The target was a ribosomal protein eL8/eL30/eS12/Gadd45 domain-containing protein.

Target sequence: MTKKISSAQIKKLLKAGSLIMGTERSVKSLRLGKVEKVLVSSNCPARVEKNINHYAGLNKTEIHKLNYPNDTLGVICKKPFSISVLAVIKGANK

Starting minibinder sequence: SREKRKVKEFFGGEYDEESFDRFFRIFMAYRSGSELSEEDEIFSAIFKEAPLEYLPILEKLVNQ

Structure prediction before any mutation:
């Protein structure tokens, strides 16, 4: 689970309950050290991405920029609105 | 409004506020029986797979 994250992989993580959705919740989890990696949409607002880079950097948390815009991520995650940030929880695939 | 807050809490967390406001407007129109504008109908069709499964749940949530 290292380089590219496909939509099928995102759906698998969603089904397993391994995803935190949204910027605020993702930042909170990053600060607590619970996050294995962060996924950001291709069109993630620069202000949001800067904030994510800051907190991910504190714990050397991996950041992946996806090829999906935030409206597509909303559809993939079965949410009726756009999502720019997803956090993958450490050890959640157990 | 109370309805908007309840719906935001159901989805938990920070989302794209503009797209959420459009979703909430569409939800409130369905709830009240109001017609959607052509633009809002197009937007709702884009999210067919996701938004429609939430509508019955949200109806119950806001009617409490």
């Amino acid at each position: 689970m290292t380089k590219k994250i496909s939509s099928a992989q995102i759906k698998k993580l969603l089904k397993a309950g391994s995803l935190i959705m949204g910027t605020e919740r993702s930042v909170k989890s990053l600060r607590l050290g619970k996050v294995e990696k962060v996924l950001v949409s291709s069109n993630c607002p620069a202000r949001v991405e800067k904030n994510i880079n800051h907190y991910a950097g504190l714990n050397k948390t991996e950041i992946h920029k996806l090829n999906y815009p935030n409206d597509t991520l909303g559809v993939i995650c079965k949410k009726p609105f756009s999502i720019s940030v997803l956090a993958v929880i450490k050890g959640a695939n157990k | 409004s109370r309805e908007k807050r309840k719906v935001k809490e159901f989805f938990g967390g920070e989302y794209d506020e503009e797209s959420f406001d459009r979703f909430f407007r569409i939800f409130m129109a369905y709830r009240s029986g109001s017609e959607l504008s052509e633009e809002d109908e197009i937007f709702s069709a884009i999210f067919k797979e996701a938004p429609l499964e939430y509508l019955p749940i949200l109806e119950k949530l806001v009617n409490q």

However plausible they seem, all structures and binding effects described here were predicted, not measured.

The binder with D to N at position 16 and S to T at position 19 was a weaker predicted hit than the starting design, which remained the parent sequence. Binder D16, in a loop, and S19, in helix 2, had both rested against target S82, with S19 hydrogen bonding to its backbone. The variant could not be placed reliably, so either the lost charge or the added methyl group may have disturbed this site.

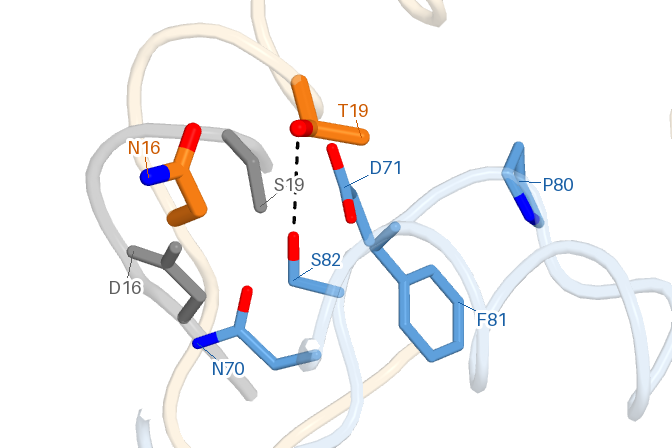
D to N at position 16 and S to T at position 19, with old side chains gray, new ones orange, and target N70, D71, P80, F81 and S82 blue. Each close-up shows one of several predicted models, with close polar atoms joined by dashes; the discussion ignores those that don't recur across predictions.

In the variant with E to P at position 14 and F to S at position 23, predicted recognition of the target improved over the parent sequence. Binder E14, in the loop, had sat close to the like-charged target E24, and proline kept the contact without the charge. In helix 2, S23 replaced a nonpolar contact with target P80 by a hydrogen bond to its backbone. Either change could explain the gain. Elsewhere, binder Y15 reached target M21 and G22 and binder S19 gained a bond to target S82, while binder F47 left target V75 and binder Y54 lost its bond to the target K78 backbone. Both mutations were carried forward.

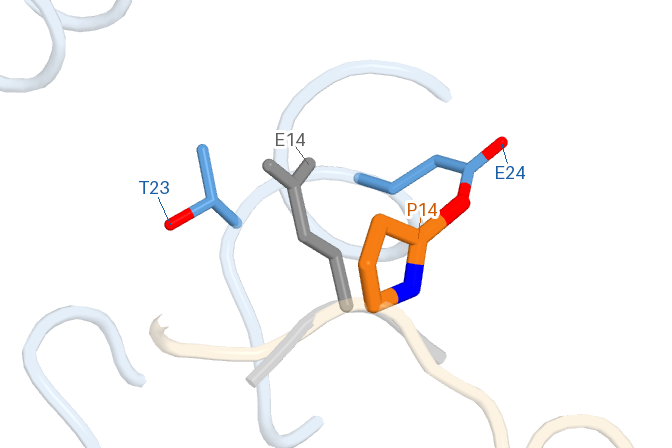
E to P at position 14, beside target T23 and E24.

All told, the variant with S to Y at position 19 and Y to I at position 54 was predicted to bind far more weakly than the parent sequence. Binder S19 had hydrogen bonded to target S82, and binder Y54, in helix 4, to target K79. No trustworthy complex emerged, perhaps because tyrosine crowded the serine's site or because isoleucine's side chain cannot hydrogen bond.

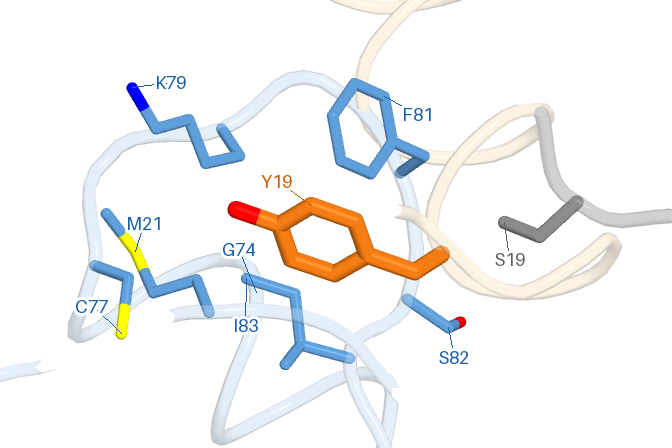
S to Y at position 19, overlaid on the parent pose near target F81, S82 and I83.

The binder with F to Y at position 11 and S to M at position 23 was a much weaker predicted hit than the parent sequence. Binder F11, in helix 1, had lain against target K79, P80 and F81. The new contacts were uncertain, but an added hydroxyl may have suited that patch poorly, and methionine lacked the hydroxyl that serine had offered the target P80 backbone.

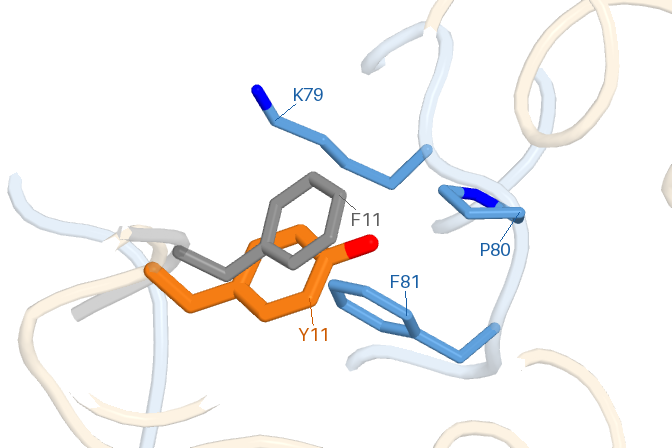
F to Y at position 11, overlaid on the parent pose near target K79, P80 and F81.

With P to E at position 14 and K to P at position 48, modelled recognition was far poorer than in the parent sequence, and no binding mode stood out. Glutamate restored a negative charge where the binder had met target E24. Proline replaced a loop lysine that had contacted target V75, and may also have strained the backbone after helix 3.

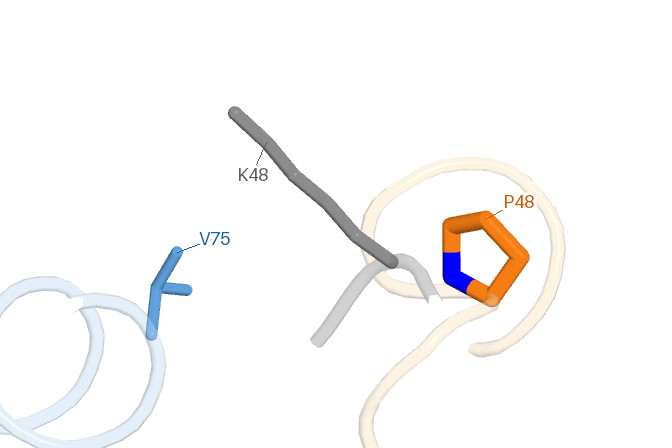
K to P at position 48, overlaid on the parent pose beside target V75.

Overall, the variant with G to E at position 12 and F to H at position 47 was expected to bind much more weakly than the parent sequence. Binder G12 had only grazed target R25, whereas binder F47, in helix 3, had nestled among target D71, G74, P80, F81 and S82. The variant's placement was unresolved. Histidine may have been too small or polar, or the loop may have needed glycine's flexibility.

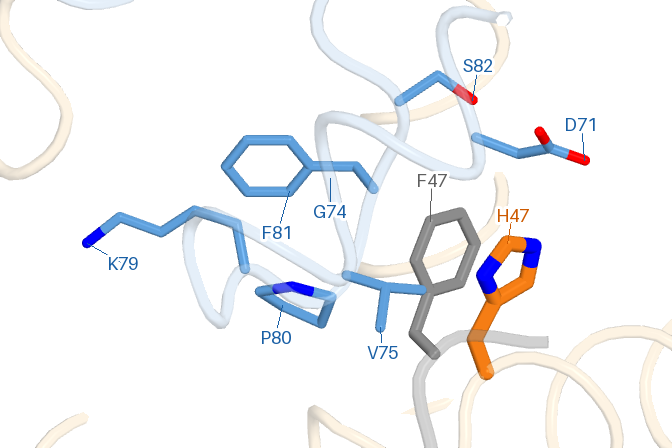
F to H at position 47, overlaid on the parent pose among target D71, G74, P80, F81 and S82.

The binder with F to Y at position 11 and D to T at position 16 was a far weaker predicted hit than the parent sequence, without a dependable pose. Binder D16 had hydrogen bonded to target S84, which the shorter, neutral threonine might not reach. Tyrosine again added polarity to the ring facing target P80 and F81, though its separate effect was unknown.

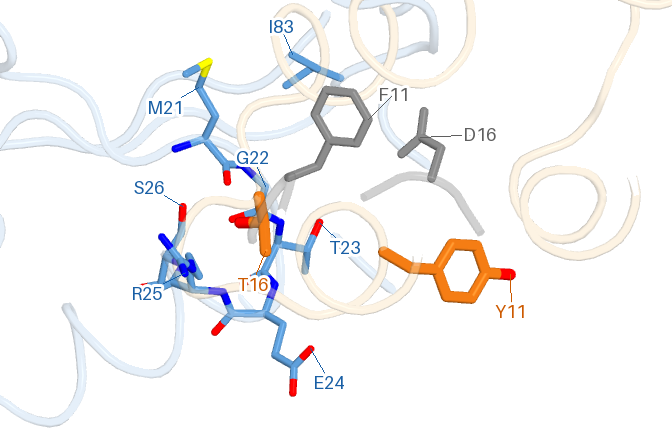
F to Y at position 11 and D to T at position 16, overlaid on the parent pose with target M21 through S26 and I83.

In the variant with Y to F at position 15 and F to W at position 47, predicted recognition fell far below that of the parent sequence. Binder Y15, in the loop, had touched target M21, G22, F81 and I83. Both positions stayed aromatic, yet no convincing interface formed, suggesting that the lost hydroxyl mattered or that tryptophan overfilled the space by target G74 and P80.

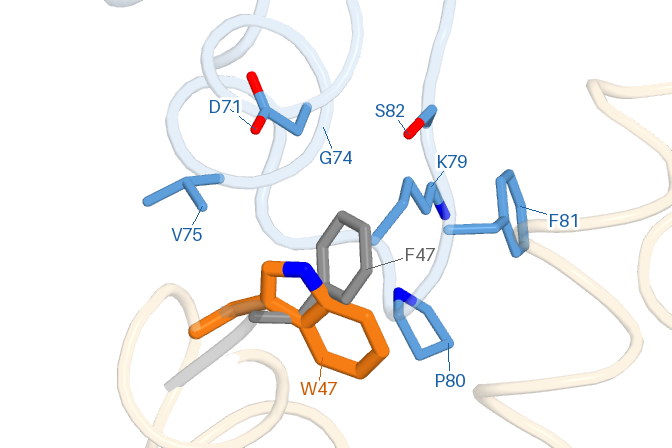
F to W at position 47, among target D71, G74, P80, F81 and S82.

All told, the variant with F to I at position 11 and P to V at position 14 was computed to bind far more weakly than the parent sequence. Its contacts could not be assigned. Branched isoleucine may have covered target P80 and F81 less well than a flat ring, while valine may have reshaped the loop beside target E24.

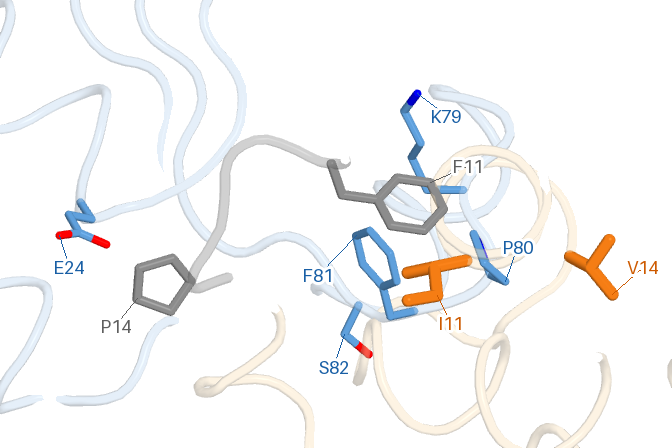
F to I at position 11 and P to V at position 14, overlaid on the parent pose near target E24, K79, P80 and F81.

The binder with P to A at position 14 and L to K at position 52 was a stronger predicted hit than the parent sequence. Where proline had touched target E24, alanine lay against target M21 and F81 and made a backbone-to-backbone hydrogen bond with target G22, plausibly helped by the amide hydrogen that proline lacks. Binder D16 gained a backbone bond to target S82 and closer contact with target S84, while binder Y15 withdrew from target M21 and G22. Position 52, in helix 4, made no lasting contact before or after, so alanine seemed the likelier cause, though it was not tested alone. Both mutations joined the parent sequence.

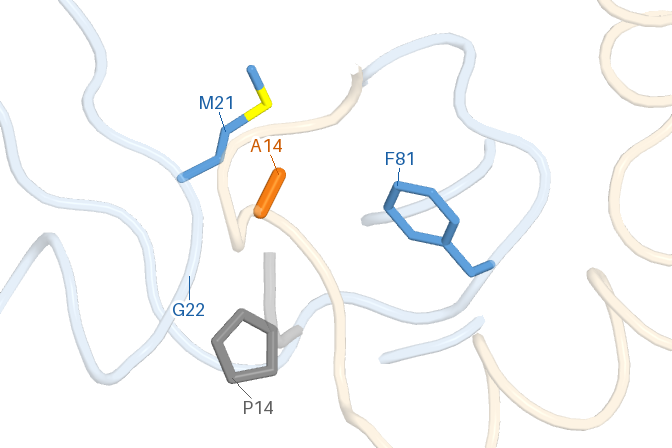
P to A at position 14, with the old binder overlaid on the new pose near target M21, G22 and F81.

With F to V at position 20 and Y to K at position 54, predicted recognition was much poorer than in the parent sequence, and the pose was uncertain. Binder F20, in helix 2, had contacted target F81, while binder Y54 had touched target P80 and bonded to K79. Both rings were lost, and the new lysine may have been repelled by target K78 and K79.

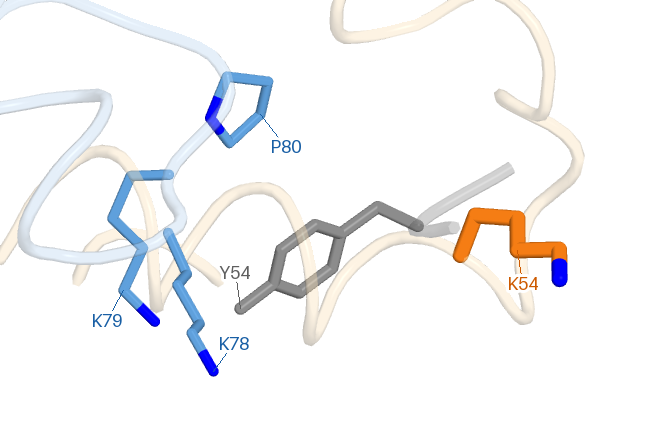
Y to K at position 54, overlaid on the parent pose near target K78, K79 and P80.

Taken as a whole, the variant with Y to M at position 15 and A to P at position 50 was predicted to bind far more weakly than the parent sequence. Binder Y15 had leaned on target F81, and binder A50 on target K79 and P80. No clear arrangement replaced these contacts, possibly because methionine lacked a ring or proline distorted helix 4.

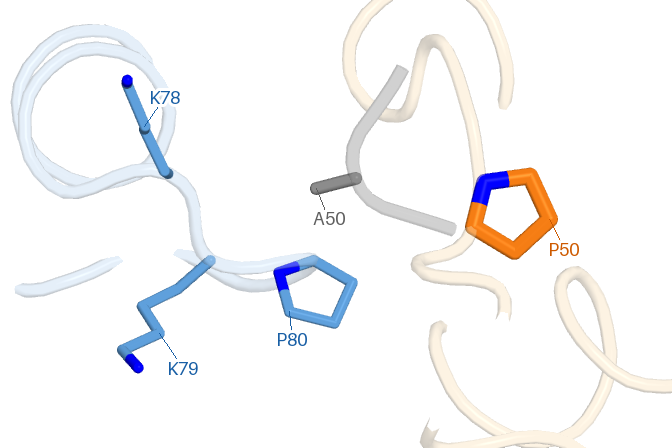
A to P at position 50, overlaid on the parent pose near target K78, K79 and P80.

The binder with A to D at position 14 and A to E at position 50 was a much weaker modelled hit than the parent sequence and could not be positioned with confidence. Acids replaced methyl groups that had fitted against target M21 and F81, and K79 and P80, respectively. Burying a charge was probably costly, even with target lysines near position 50.

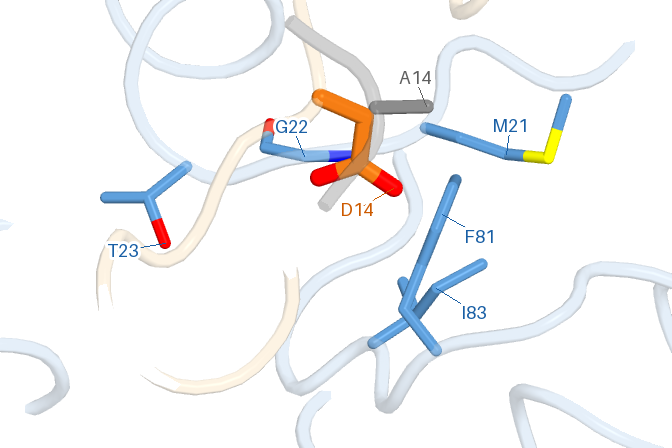
A to D at position 14, overlaid on the parent pose near target M21, G22 and F81.

In the variant with A to K at position 14 and D to T at position 16, computed recognition was far poorer than in the parent sequence. Binder D16 had hydrogen bonded to target N70, S82 and S84. No reliable complex was obtained, but threonine may have broken this network, or lysine may have fitted badly against target M21 and F81.

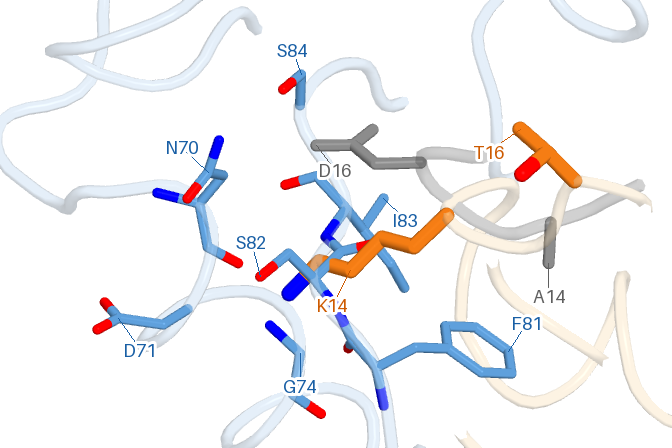
A to K at position 14 and D to T at position 16, overlaid on the parent pose near target N70, F81, S82 and S84.

All told, the variant with G to F at position 13 and D to Y at position 16 was expected to bind much more weakly than the parent sequence. Binder G13 had only brushed target M21, G22 and R25. The new geometry was unclear, but large rings could have crowded the loop and displaced its bonds to target S82 and S84.

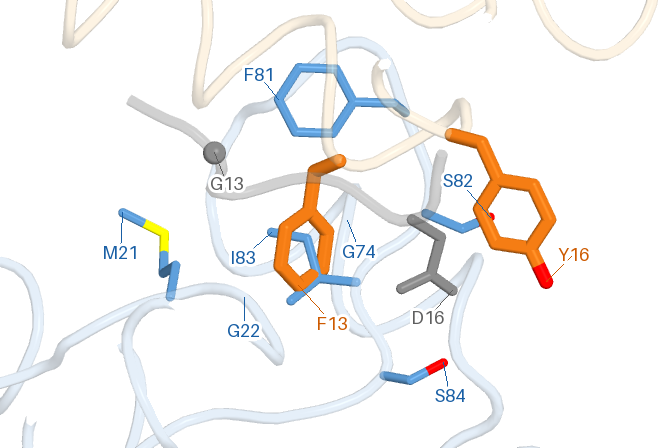
G to F at position 13 and D to Y at position 16, overlaid on the parent pose near target M21, G22, S82 and S84.

The binder with A to Y at position 14 and F to L at position 20 was a far weaker predicted hit than the parent sequence, with no well-defined interface. Both original residues had touched target F81. Enlarging one and shrinking the other presumably spoiled the fit around that ring.

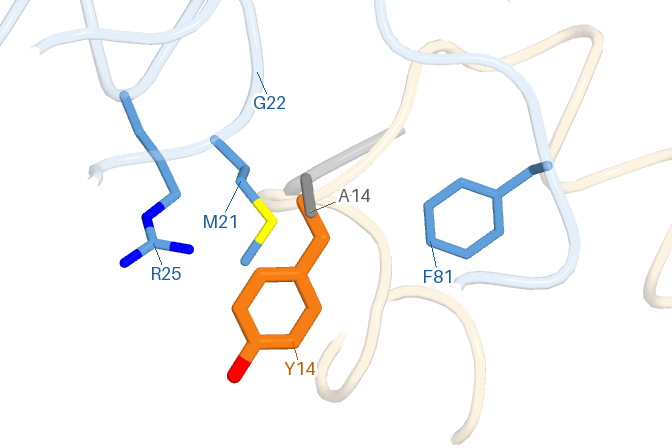
A to Y at position 14, overlaid on the parent pose near target M21, G22, R25 and F81.

With Y to M at position 15 and Y to V at position 54, predicted recognition dropped far below that of the parent sequence. The binder's tyrosines had met target F81 and P80, respectively, and Y54 had also bonded to target K79. The variant found no settled pose, suggesting that nonpolar character alone could not replace both rings.

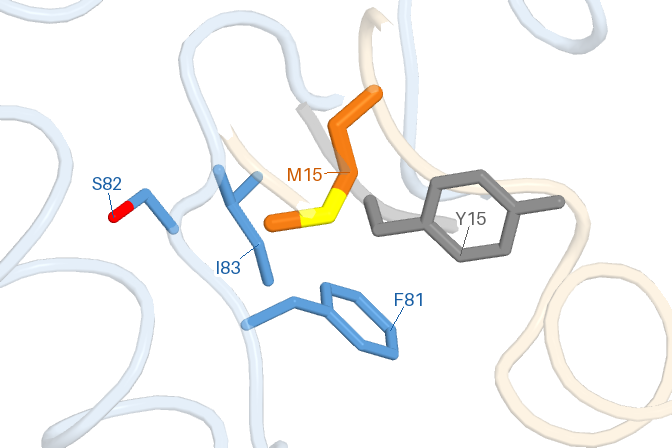
Y to M at position 15, near target F81, S82 and I83.

Overall, the variant with F to Y at position 47 and A to S at position 50 was predicted to bind more strongly than the parent sequence. Binder Y47 kept the ring's contacts with target D71, G74, P80, F81 and S82 and added a hydrogen bond to the S82 backbone. Binder S50 touched target K79 and P80, as alanine had. Binder D16 traded its bond to target N70 for another to S82, and binder Y54 regained the target K78 backbone. The tyrosine hydroxyl offered a plausible explanation, although neither mutation was isolated. Both were carried forward.

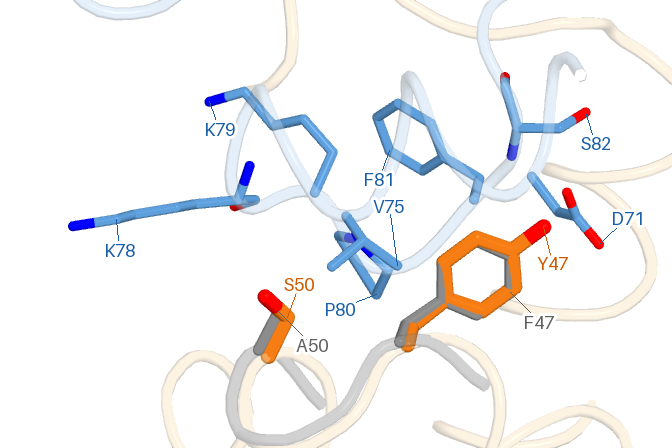
F to Y at position 47 and A to S at position 50, near target D71, K79, P80, F81 and S82.

The binder with Y to H at position 47 and S to T at position 50 was a much weaker predicted hit than the parent sequence and lacked a credible pose. Histidine was probably too short to reach the target S82 backbone as tyrosine had, and threonine's methyl group may have crowded target K79 and P80.

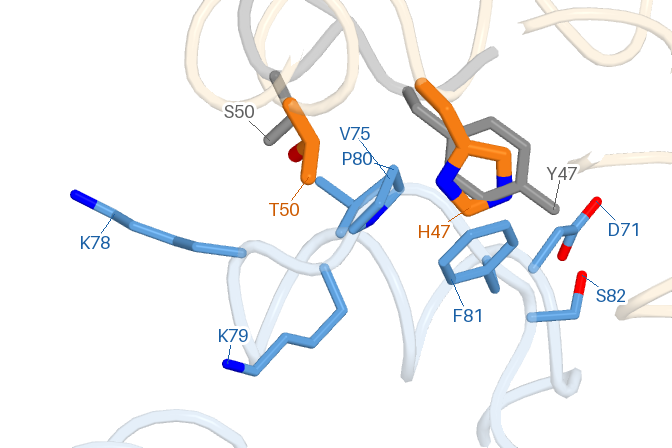
Y to H at position 47 and S to T at position 50, near target D71, K79, P80, F81 and S82.

The best design carried A14, S23, Y47, S50 and K52. It had a confidently modelled interface and was predicted to bind far better than the starting design.

Final sequence: SREKRKVKEFFGGAYDEESFDRSFRIFMAYRSGSELSEEDEIFSAIYKESPKEYLPILEKLVNQ

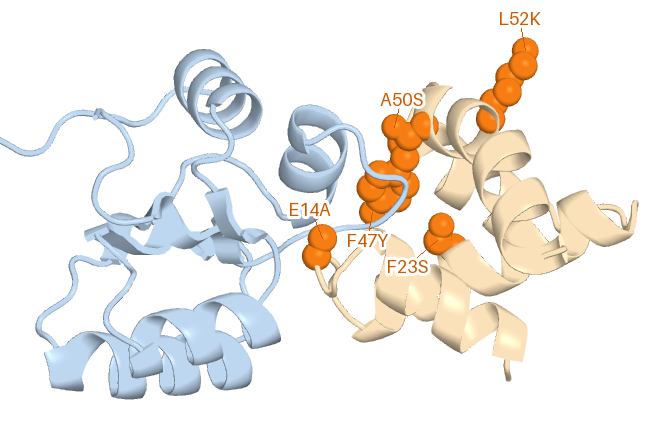
The final complex, with the target pale blue, the binder pale orange and side chains that differ from the start as orange spheres.

The predictions favored a binder that surrounded the target's K78 to S84 loop with aromatic rings and hydrogen bonded to its backbone. Binder F11, Y15 and F20 gathered around target F81, while binder Y47 and Y54 combined contact with target P80 and bonds to the target backbone. Short polar side chains suited the sites between them, with binder D16 at target S82 and S84, binder S19 at target S82, and binder S23 at target P80. Small residues were favored at binder position 14, where alanine met target M21 and G22, and at position 50, where alanine or serine fitted.

The predictions disfavored variants with charge or bulk at binder positions 14 and 50, replacements for G12, G13, D16 or S19, proline at 48 or 50, or histidine or tryptophan at 47, as well as those altering the rings at 11, 15, 20 or 54. Because mutations always came in pairs, these preferences for individual positions remained inferences.